# Pairing with an exposed strand: a minibinder for a Wzt C-terminal domain

The edge of a β-sheet poses a chemical problem. Its backbone offers hydrogen bonds, but water already satisfies them, so a partner generally needs side chains that also fit the surrounding surface. Here that surface mixes hydrophobic and charged residues, and it belongs to a Wzt C-terminal domain-containing protein from Candidatus Aminicenantes bacterium.

Every structure and outcome here is a prediction, and none rests on a binding measurement.

Target sequence: MEQISTPMVNAMLVCDSVIDEAITNKKSLMGIFENINVTEFPYVHHSLCVYVKLTQIGGKHYFRLELIDLQNGTINAKIETPEALTIDESKDTLEFVYTLKNLRFKHAGDYEFRILVDQNLVYKKSFGVQKQPRGK

Starting 66-residue minibinder: MRVDVSEETLEKADSLVIVEIKSSSGNITIDVYIFTEQGVVIYRVSRDDGEPYYEADNEKVYDLLQ

Modelled complex:
Amino acid sequence: MEQISTPMVNAMLVCDSVIDEAITNKKSLMGIFENINVTEFPYVHHSLCVYVKLTQIGGKHYFRLELIDLQNGTINAKIETPEALTIDESKDTLEFVYTLKNLRFKHAGDYEFRILVDQNLVYKKSFGVQKQPRGK
Amino acid sequence: MRVDVSEETLEKADSLVIVEIKSSSGNITIDVYIFTEQGVVIYRVSRDDGEPYYEADNEKVYDLLQ
Repeated sequence: MEQISTPMVNAMLVCDSVIDEAITNKKSLMGIFENINVTEFPYVHHSLCVYVKLTQIGGKHYFRLELIDLQNGTINAKIETPEALTIDESKDTLEFVYTLKNLRFKHAGDYEFRILVDQNLVYKKSFGVQKQPRGK
Repeated sequence: MRVDVSEETLEKADSLVIVEIKSSSGNITIDVYIFTEQGVVIYRVSRDDGEPYYEADNEKVYDLLQ
């Protein structure tokens, strides 16, 4: 029987920031959110983070994060490793912290981050960008 | 961040993405993606020589929303 390592997602979260504990090597995910409230468009979001934890990911792999506008299917951002990364198969836990600065949103709607390994979709996490009406 | 990026490159940047990848064995890579009108330039922190690790023209630009 052929044995194939299939990536497994332990976590995928969108948050304001990720802080490394210098002494303990632990990460704190600050401001996990599912919506961004915006008063006007176009809107530039100063900074957000995408945290991804994968297991069963040994060998050489390309990793890609995509941001999809779910209203029209447009790929608004694509961040792909330019070279394959070699992962030690005996210890196959991998943590990603993507920090995205000055992310521009043209309109309200639902958006989705996708993590791909070797061009294959592994997991996705959606969030909303909501226009906040004045005078609520 | 201890990557020497030219002031010209930073002044042209539309947006930045920092990618930190850590394995359970403790190996870490940190790449800084700088998106400009000409394309994307990637600096790897461990390669502290002031030269980009990777460059691509507009055909390979990874836009962070237009």

The binder's first strand pairs with the target's backbone from Glu95 to Lys101, while its second helix lies near target Ala77 and Leu103. Each variant is built from the running best and compared with it. Residues belong to the binder unless described as the target's.

## 1. L16I + L65A

With L16I + L65A, the modelled interface is essentially unchanged. Ile16 keeps the backbone hydrogen bond to target Lys101 but loses the packing, and the short Ala65 gives up most of leucine's contact with target Leu103 and Arg104. That packing appears dispensable, and the starting design remains the running best.

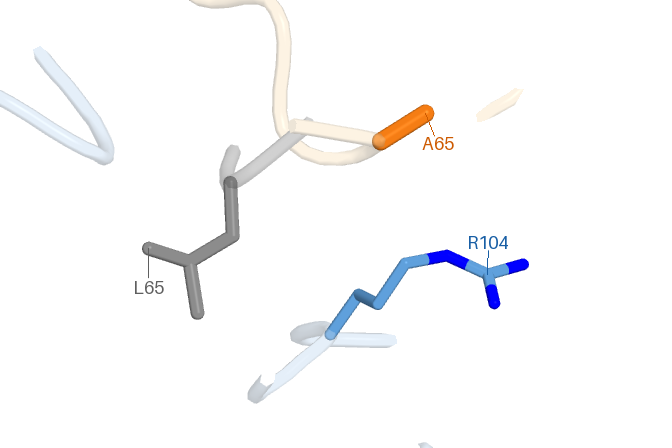
L65A near target Arg104, with the old binder overlaid on the new pose, the old side chain gray, the new one orange and the target blue. Here and below, any dashes link polar atoms that lie close in one sampled model; some don't hold up in repeat predictions, and the text doesn't count them.

## 2. D14M + L64E

D14M + L64E brings no clear predicted change. Met14, like the aspartate before it, only grazes target Asn102. Charged Glu64 leaves the nonpolar target residues Ala77 and Leu103. The binder shifts, losing Tyr33's contacts while Ile30 reaches target Thr81, which may partly compensate.

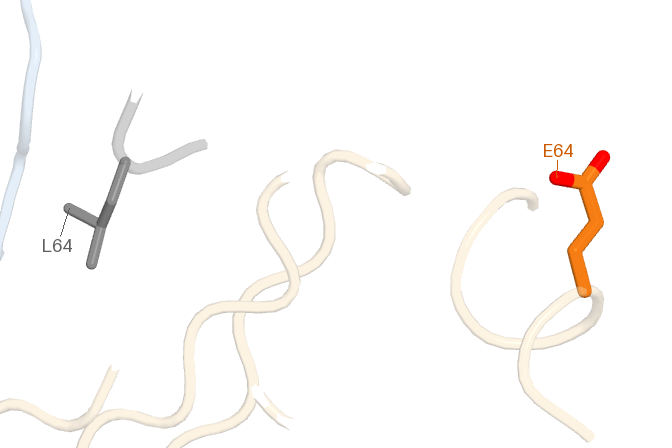
L64E, with the old binder overlaid and no target residue near enough to draw.

## 3. F35Y + L65A

Predicted binding holds level with F35Y + L65A. Phe35 only brushes target Ile79, whereas tyrosine, with its added hydroxyl, hydrogen-bonds to the backbone of target Lys78. Ala65 again sheds leucine's packing. The effects may cancel, or both may be small.

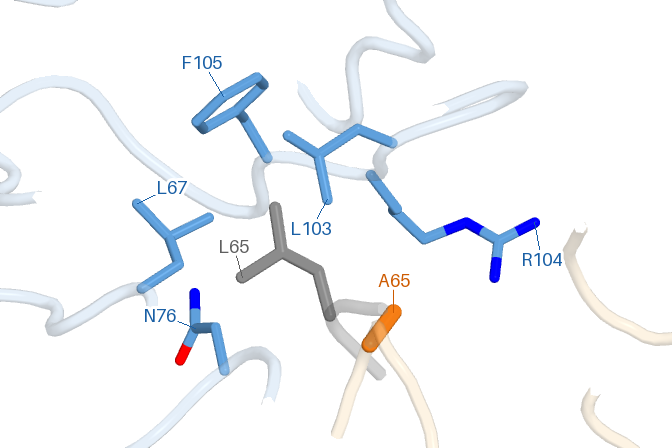
L65A with target Leu67, Asn76, Leu103, Arg104 and Phe105.

## 4. E20K + Q66Y

E20K + Q66Y yields neither a predicted gain nor a loss. Lys20 replaces a like-charge approach to target Asp20 with a salt bridge, and Arg44 gains one with target Glu83. However, Tyr66 lacks glutamine's light contacts and Leu64 lets go. Exposed salt bridges often earn little, because water already solvates their charges well.

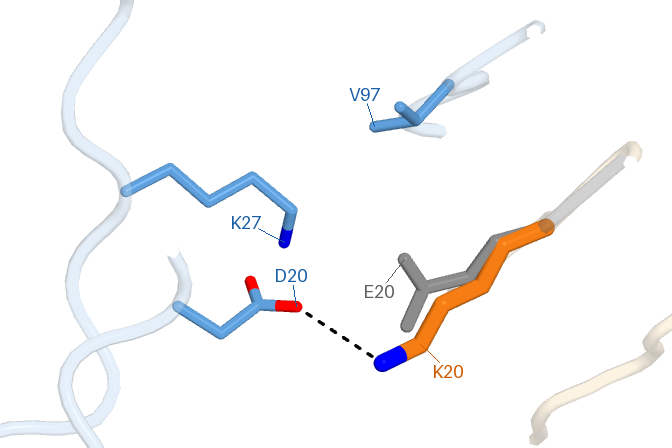
E20K with target Asp20, Lys27 and Val97.

## 5. Y62K + Q66K

The modelled interface fares about the same with Y62K + Q66K. Neither lysine settles against the target, and Tyr62's contact with target Lys78 disappears, as does Leu64's with target Leu103. This end of the binder seems to contribute little.

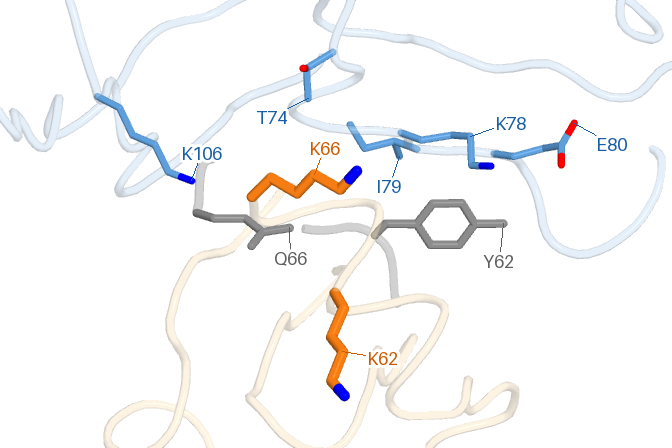
Y62K and Q66K with target Thr74, Lys78, Ile79, Glu80 and Lys106.

## 6. L65E

L65E alone leaves predicted binding much as it was. Glutamate abandons target Leu103 and Arg104, while Tyr62 picks up target Ala77. Leu65 again looks unnecessary, and the starting design is still the running best.

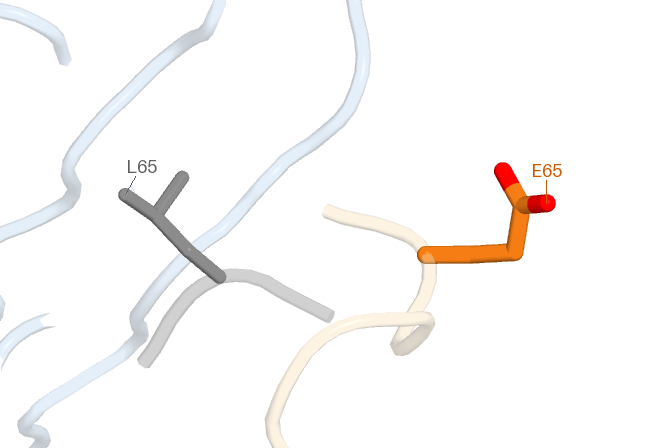
L65E, with the old binder overlaid and no target residue in drawing range.

## 7. S15L + E55M

The modelled interface improves with S15L + E55M, which becomes the running best. Small, polar Ser15 only skims the target, but Leu15 rests against target Leu103. As the binder shifts, Leu64 releases that residue and Phe35 meets target Ile79. Position 55 has no stable contact before or after, so the leucine pairing is the more visible explanation, though the edits cannot be separated.

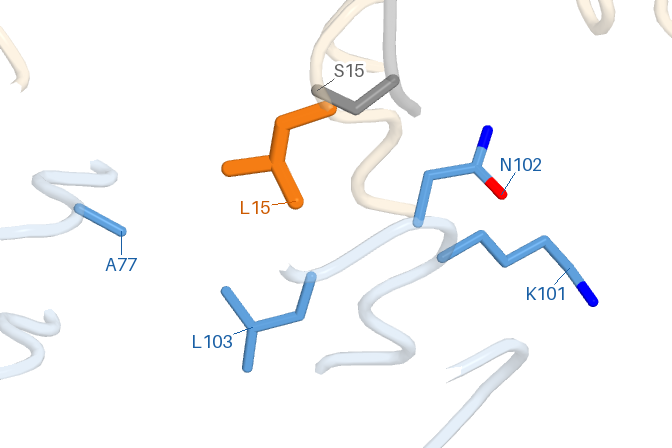
S15L with target Ala77, Lys101, Asn102 and Leu103.

## 8. Y62F

Y62F is predicted to be roughly neutral and is not kept. In the running best, Tyr62 lies against target Asn76, Ala77 and Lys78 and hydrogen-bonds to the backbone of the last. Phenylalanine loses all of this, further suggesting that the helix matters little.

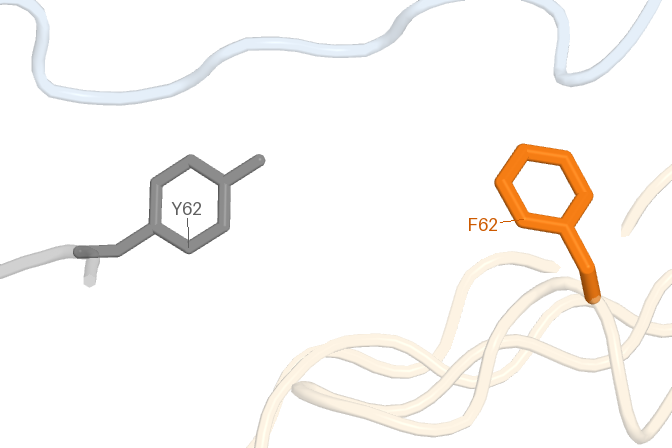
Y62F, with the old binder overlaid and no target residue close enough to show.

## 9. S24G

S24G makes little predicted difference and is also left behind. Glycine loses serine's side-chain interactions with target Asp92 and Thr93, but its backbone still bonds to both. Ile21 also regains target Leu94, perhaps offsetting the loss.

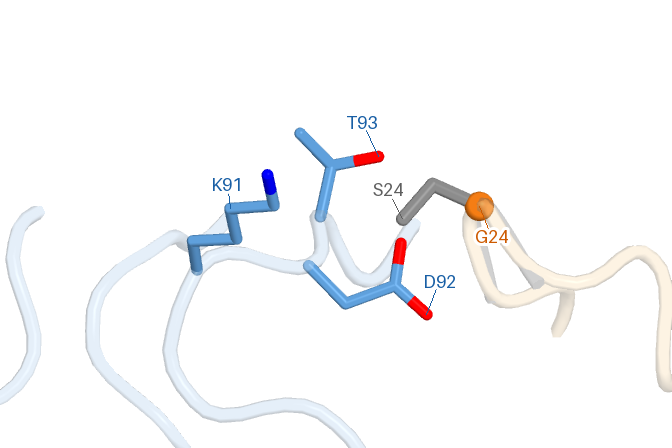
S24G with target Lys91, Asp92 and Thr93.

## 10. V32T

V32T gives a predicted gain and joins the running best. Threonine swaps a valine methyl for a hydroxyl and lightly touches target Ile79, where valine had no lasting contact. That hardly explains the result. The benefit may come from a shifted pose, which brings Val19 against target Phe96 and Ile30 against target Thr81 and Pro82, although Ile21 leaves target Leu85.

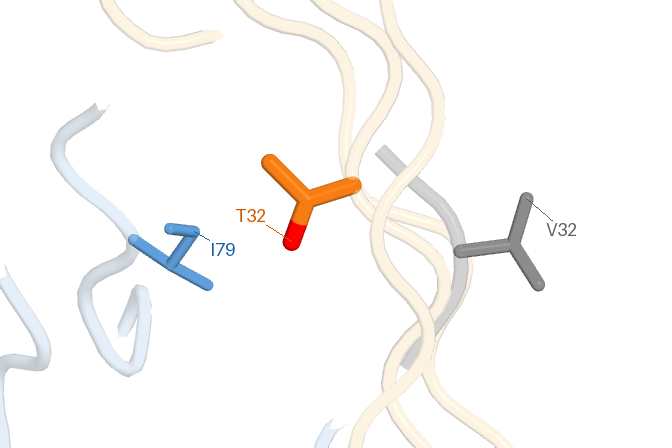
V32T near target Ile79, with the old binder overlaid.

## 11. L15E + I18L

L15E + I18L is predicted to weaken binding and is dropped. Leu18 preserves the backbone bond to target Thr99, but Glu15 loses target Leu103, and Val19 parts from target Phe96. Putting a charge at a hydrophobic contact is a plausible cause, though I18L may share the blame.

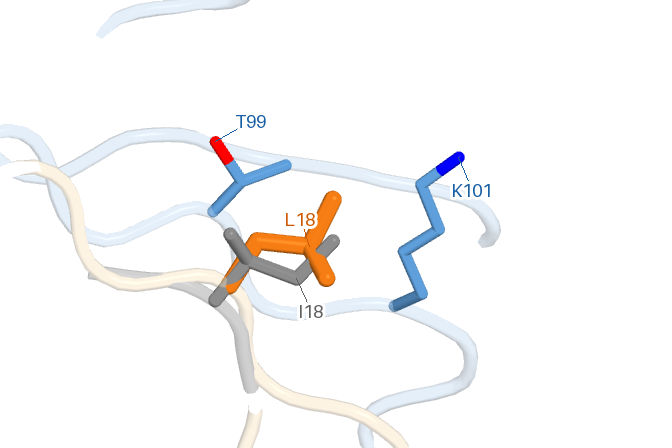
I18L with target Thr99 and Lys101.

## 12. E20D + D57S

E20D + D57S is predicted to strengthen binding, and both edits are carried forward. The binder's shorter Asp20 keeps its backbone bond to target Val97 while no longer crowding the like-charged target Asp20. Val17 now reaches target Tyr98, Ile21 regains target Leu85, and Thr32 settles against target Ile79. Reduced repulsion may help, but D57S, although out of contact, is not tested separately.

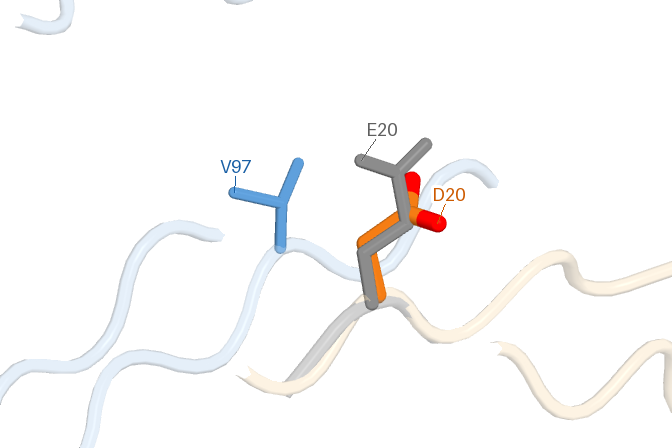
E20D with target Val97.

## 13. L15M

With L15M, the modelled interface holds steady, so leucine stays. Methionine retains target Leu103 and also reaches target Leu100. Either hydrophobic side chain seems sufficient, with no evident reward for the extra reach.

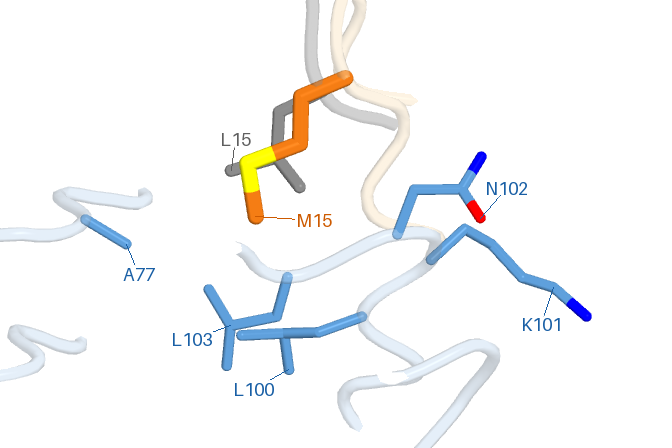
L15M with target Ala77 and Leu100 through Leu103.

## 14. M55Q

M55Q produces a large predicted loss. By now Met55 lies against target Pro82 and Glu83, whereas glutamine makes no lasting contact. The binder shifts, pulling Val17, Val19 and Ile30 off target Tyr98, Phe96 and Pro82, respectively. Glutamine is similar in size but polar, so methionine's nonpolar fit against the proline ring probably helps hold this pose.

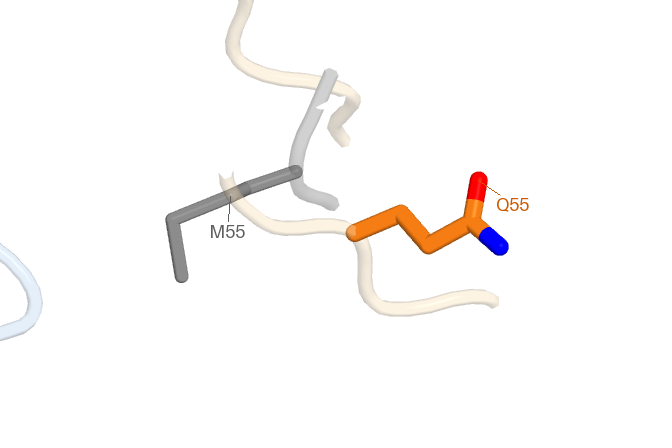
M55Q, with the old binder overlaid and no target residue near enough to appear.

## 15. K22N + Y62K

The modelled interface deteriorates sharply with K22N + Y62K. Asn22 keeps the backbone bond to target Glu95 and avoids lysine's like-charge approach to target Lys27, but loses the hydrogen bond to target Asn25. Val17, Val19 and Ile30 lose packing too. Position 62 is out of contact either way and tolerated lysine earlier, making K22N the likelier, though unproven, cause.

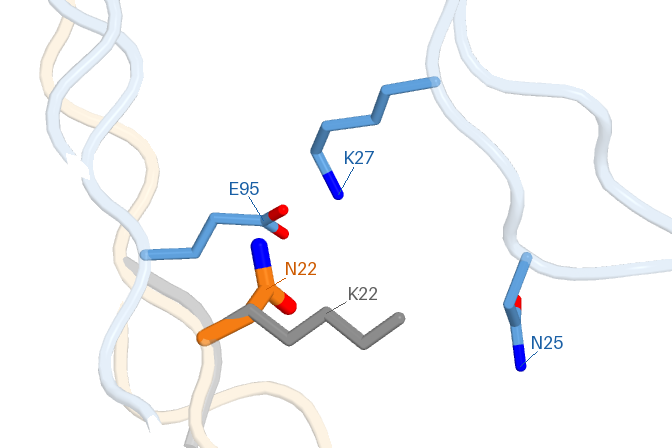
K22N with target Asn25, Lys27 and Glu95.

## 16. L15D + V19A

A large predicted loss follows L15D + V19A. Asp15 gives up target Leu103, and the smaller Ala19 keeps target Tyr98 but loses target Phe96. Leu16's backbone bond to target Lys101 also breaks. Both edits remove hydrophobic surface from the pairing strand, and either could be responsible.

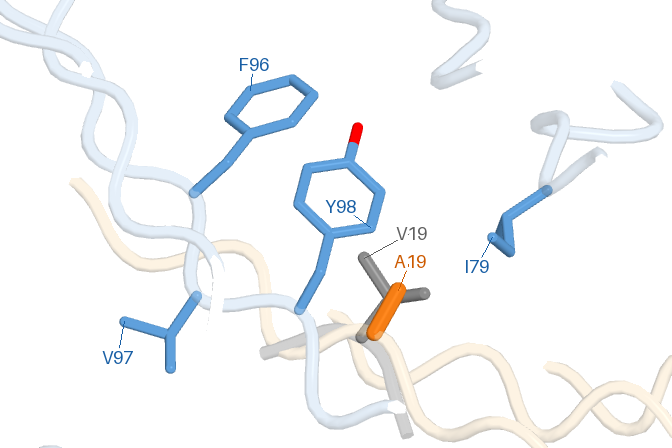
V19A with target Ile79, Phe96, Val97 and Tyr98.

## 17. V19Y

V19Y is predicted to weaken binding greatly. Tyrosine keeps target Tyr98, reaches target Ile79 and Thr81, and hydrogen-bonds to the backbone of target Glu80 and Thr81. Yet it loses target Phe96, while Ile21 moves from target Leu85 to target Leu94. The bulky ring presumably disturbs a close fit that its new contacts cannot replace.

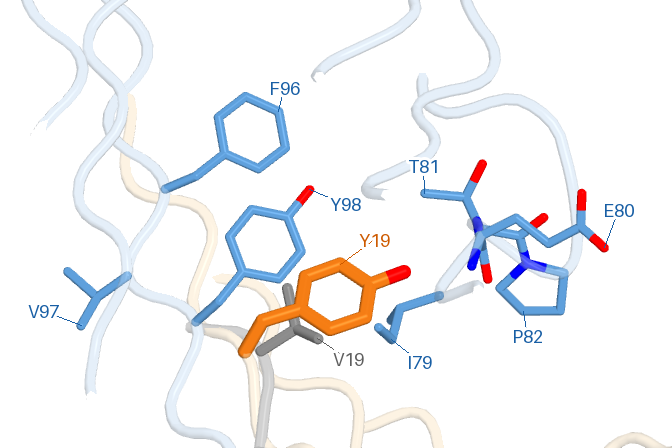
V19Y with target Ile79 through Pro82 and Phe96 through Tyr98.

## What this target wants

The best design overall is variant 12, which carries S15L + E20D + V32T + E55M + D57S. It shows a large predicted gain over the start, and its interface is modelled with confidence.

Final sequence: MRVDVSEETLEKADLLVIVDIKSSSGNITIDTYIFTEQGVVIYRVSRDDGEPYYMASNEKVYDLLQ

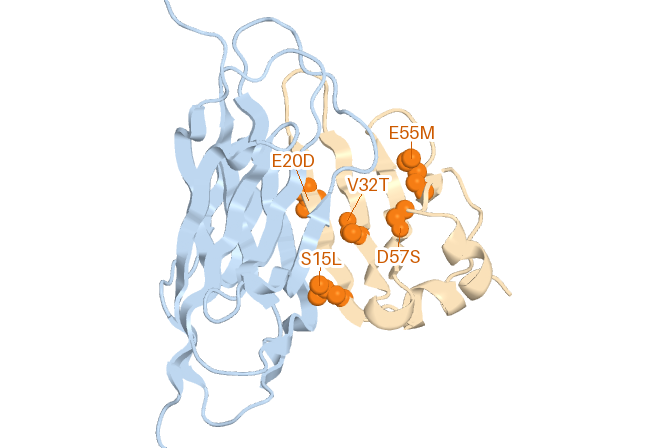
The final complex, with the target pale blue, the binder pale orange and the changed side chains as orange spheres.

The predictions favor a strand whose backbone at positions 16, 18, 20 and 22 pairs with target Lys101, Thr99, Val97 and Glu95. The intervening side chains should be hydrophobic: leucine or methionine at 15 for target Leu103, Val17 for target Ile79, Tyr98 and Leu100, compact Val19 for target Phe96 and Tyr98, and Ile21 for target Leu85 and Phe96.

Beside that strand, they favor Thr32 against target Ile79, and nonpolar Ile30 and Met55 against target Pro82. A short aspartate at 20 and a lysine at 22 that reaches target Asn25 also look useful, though that evidence comes from paired edits. The helix contacts at 62, 64 and 65 appear expendable.

The clearest things to avoid are a bulky tyrosine at 19 and a polar glutamine at 55. Acidic residues at 15, alanine at 19 and asparagine at 22 are suspect as well. In these models, preserving the hydrophobic fit along the paired strand counts for more than adding hydrogen bonds or salt bridges.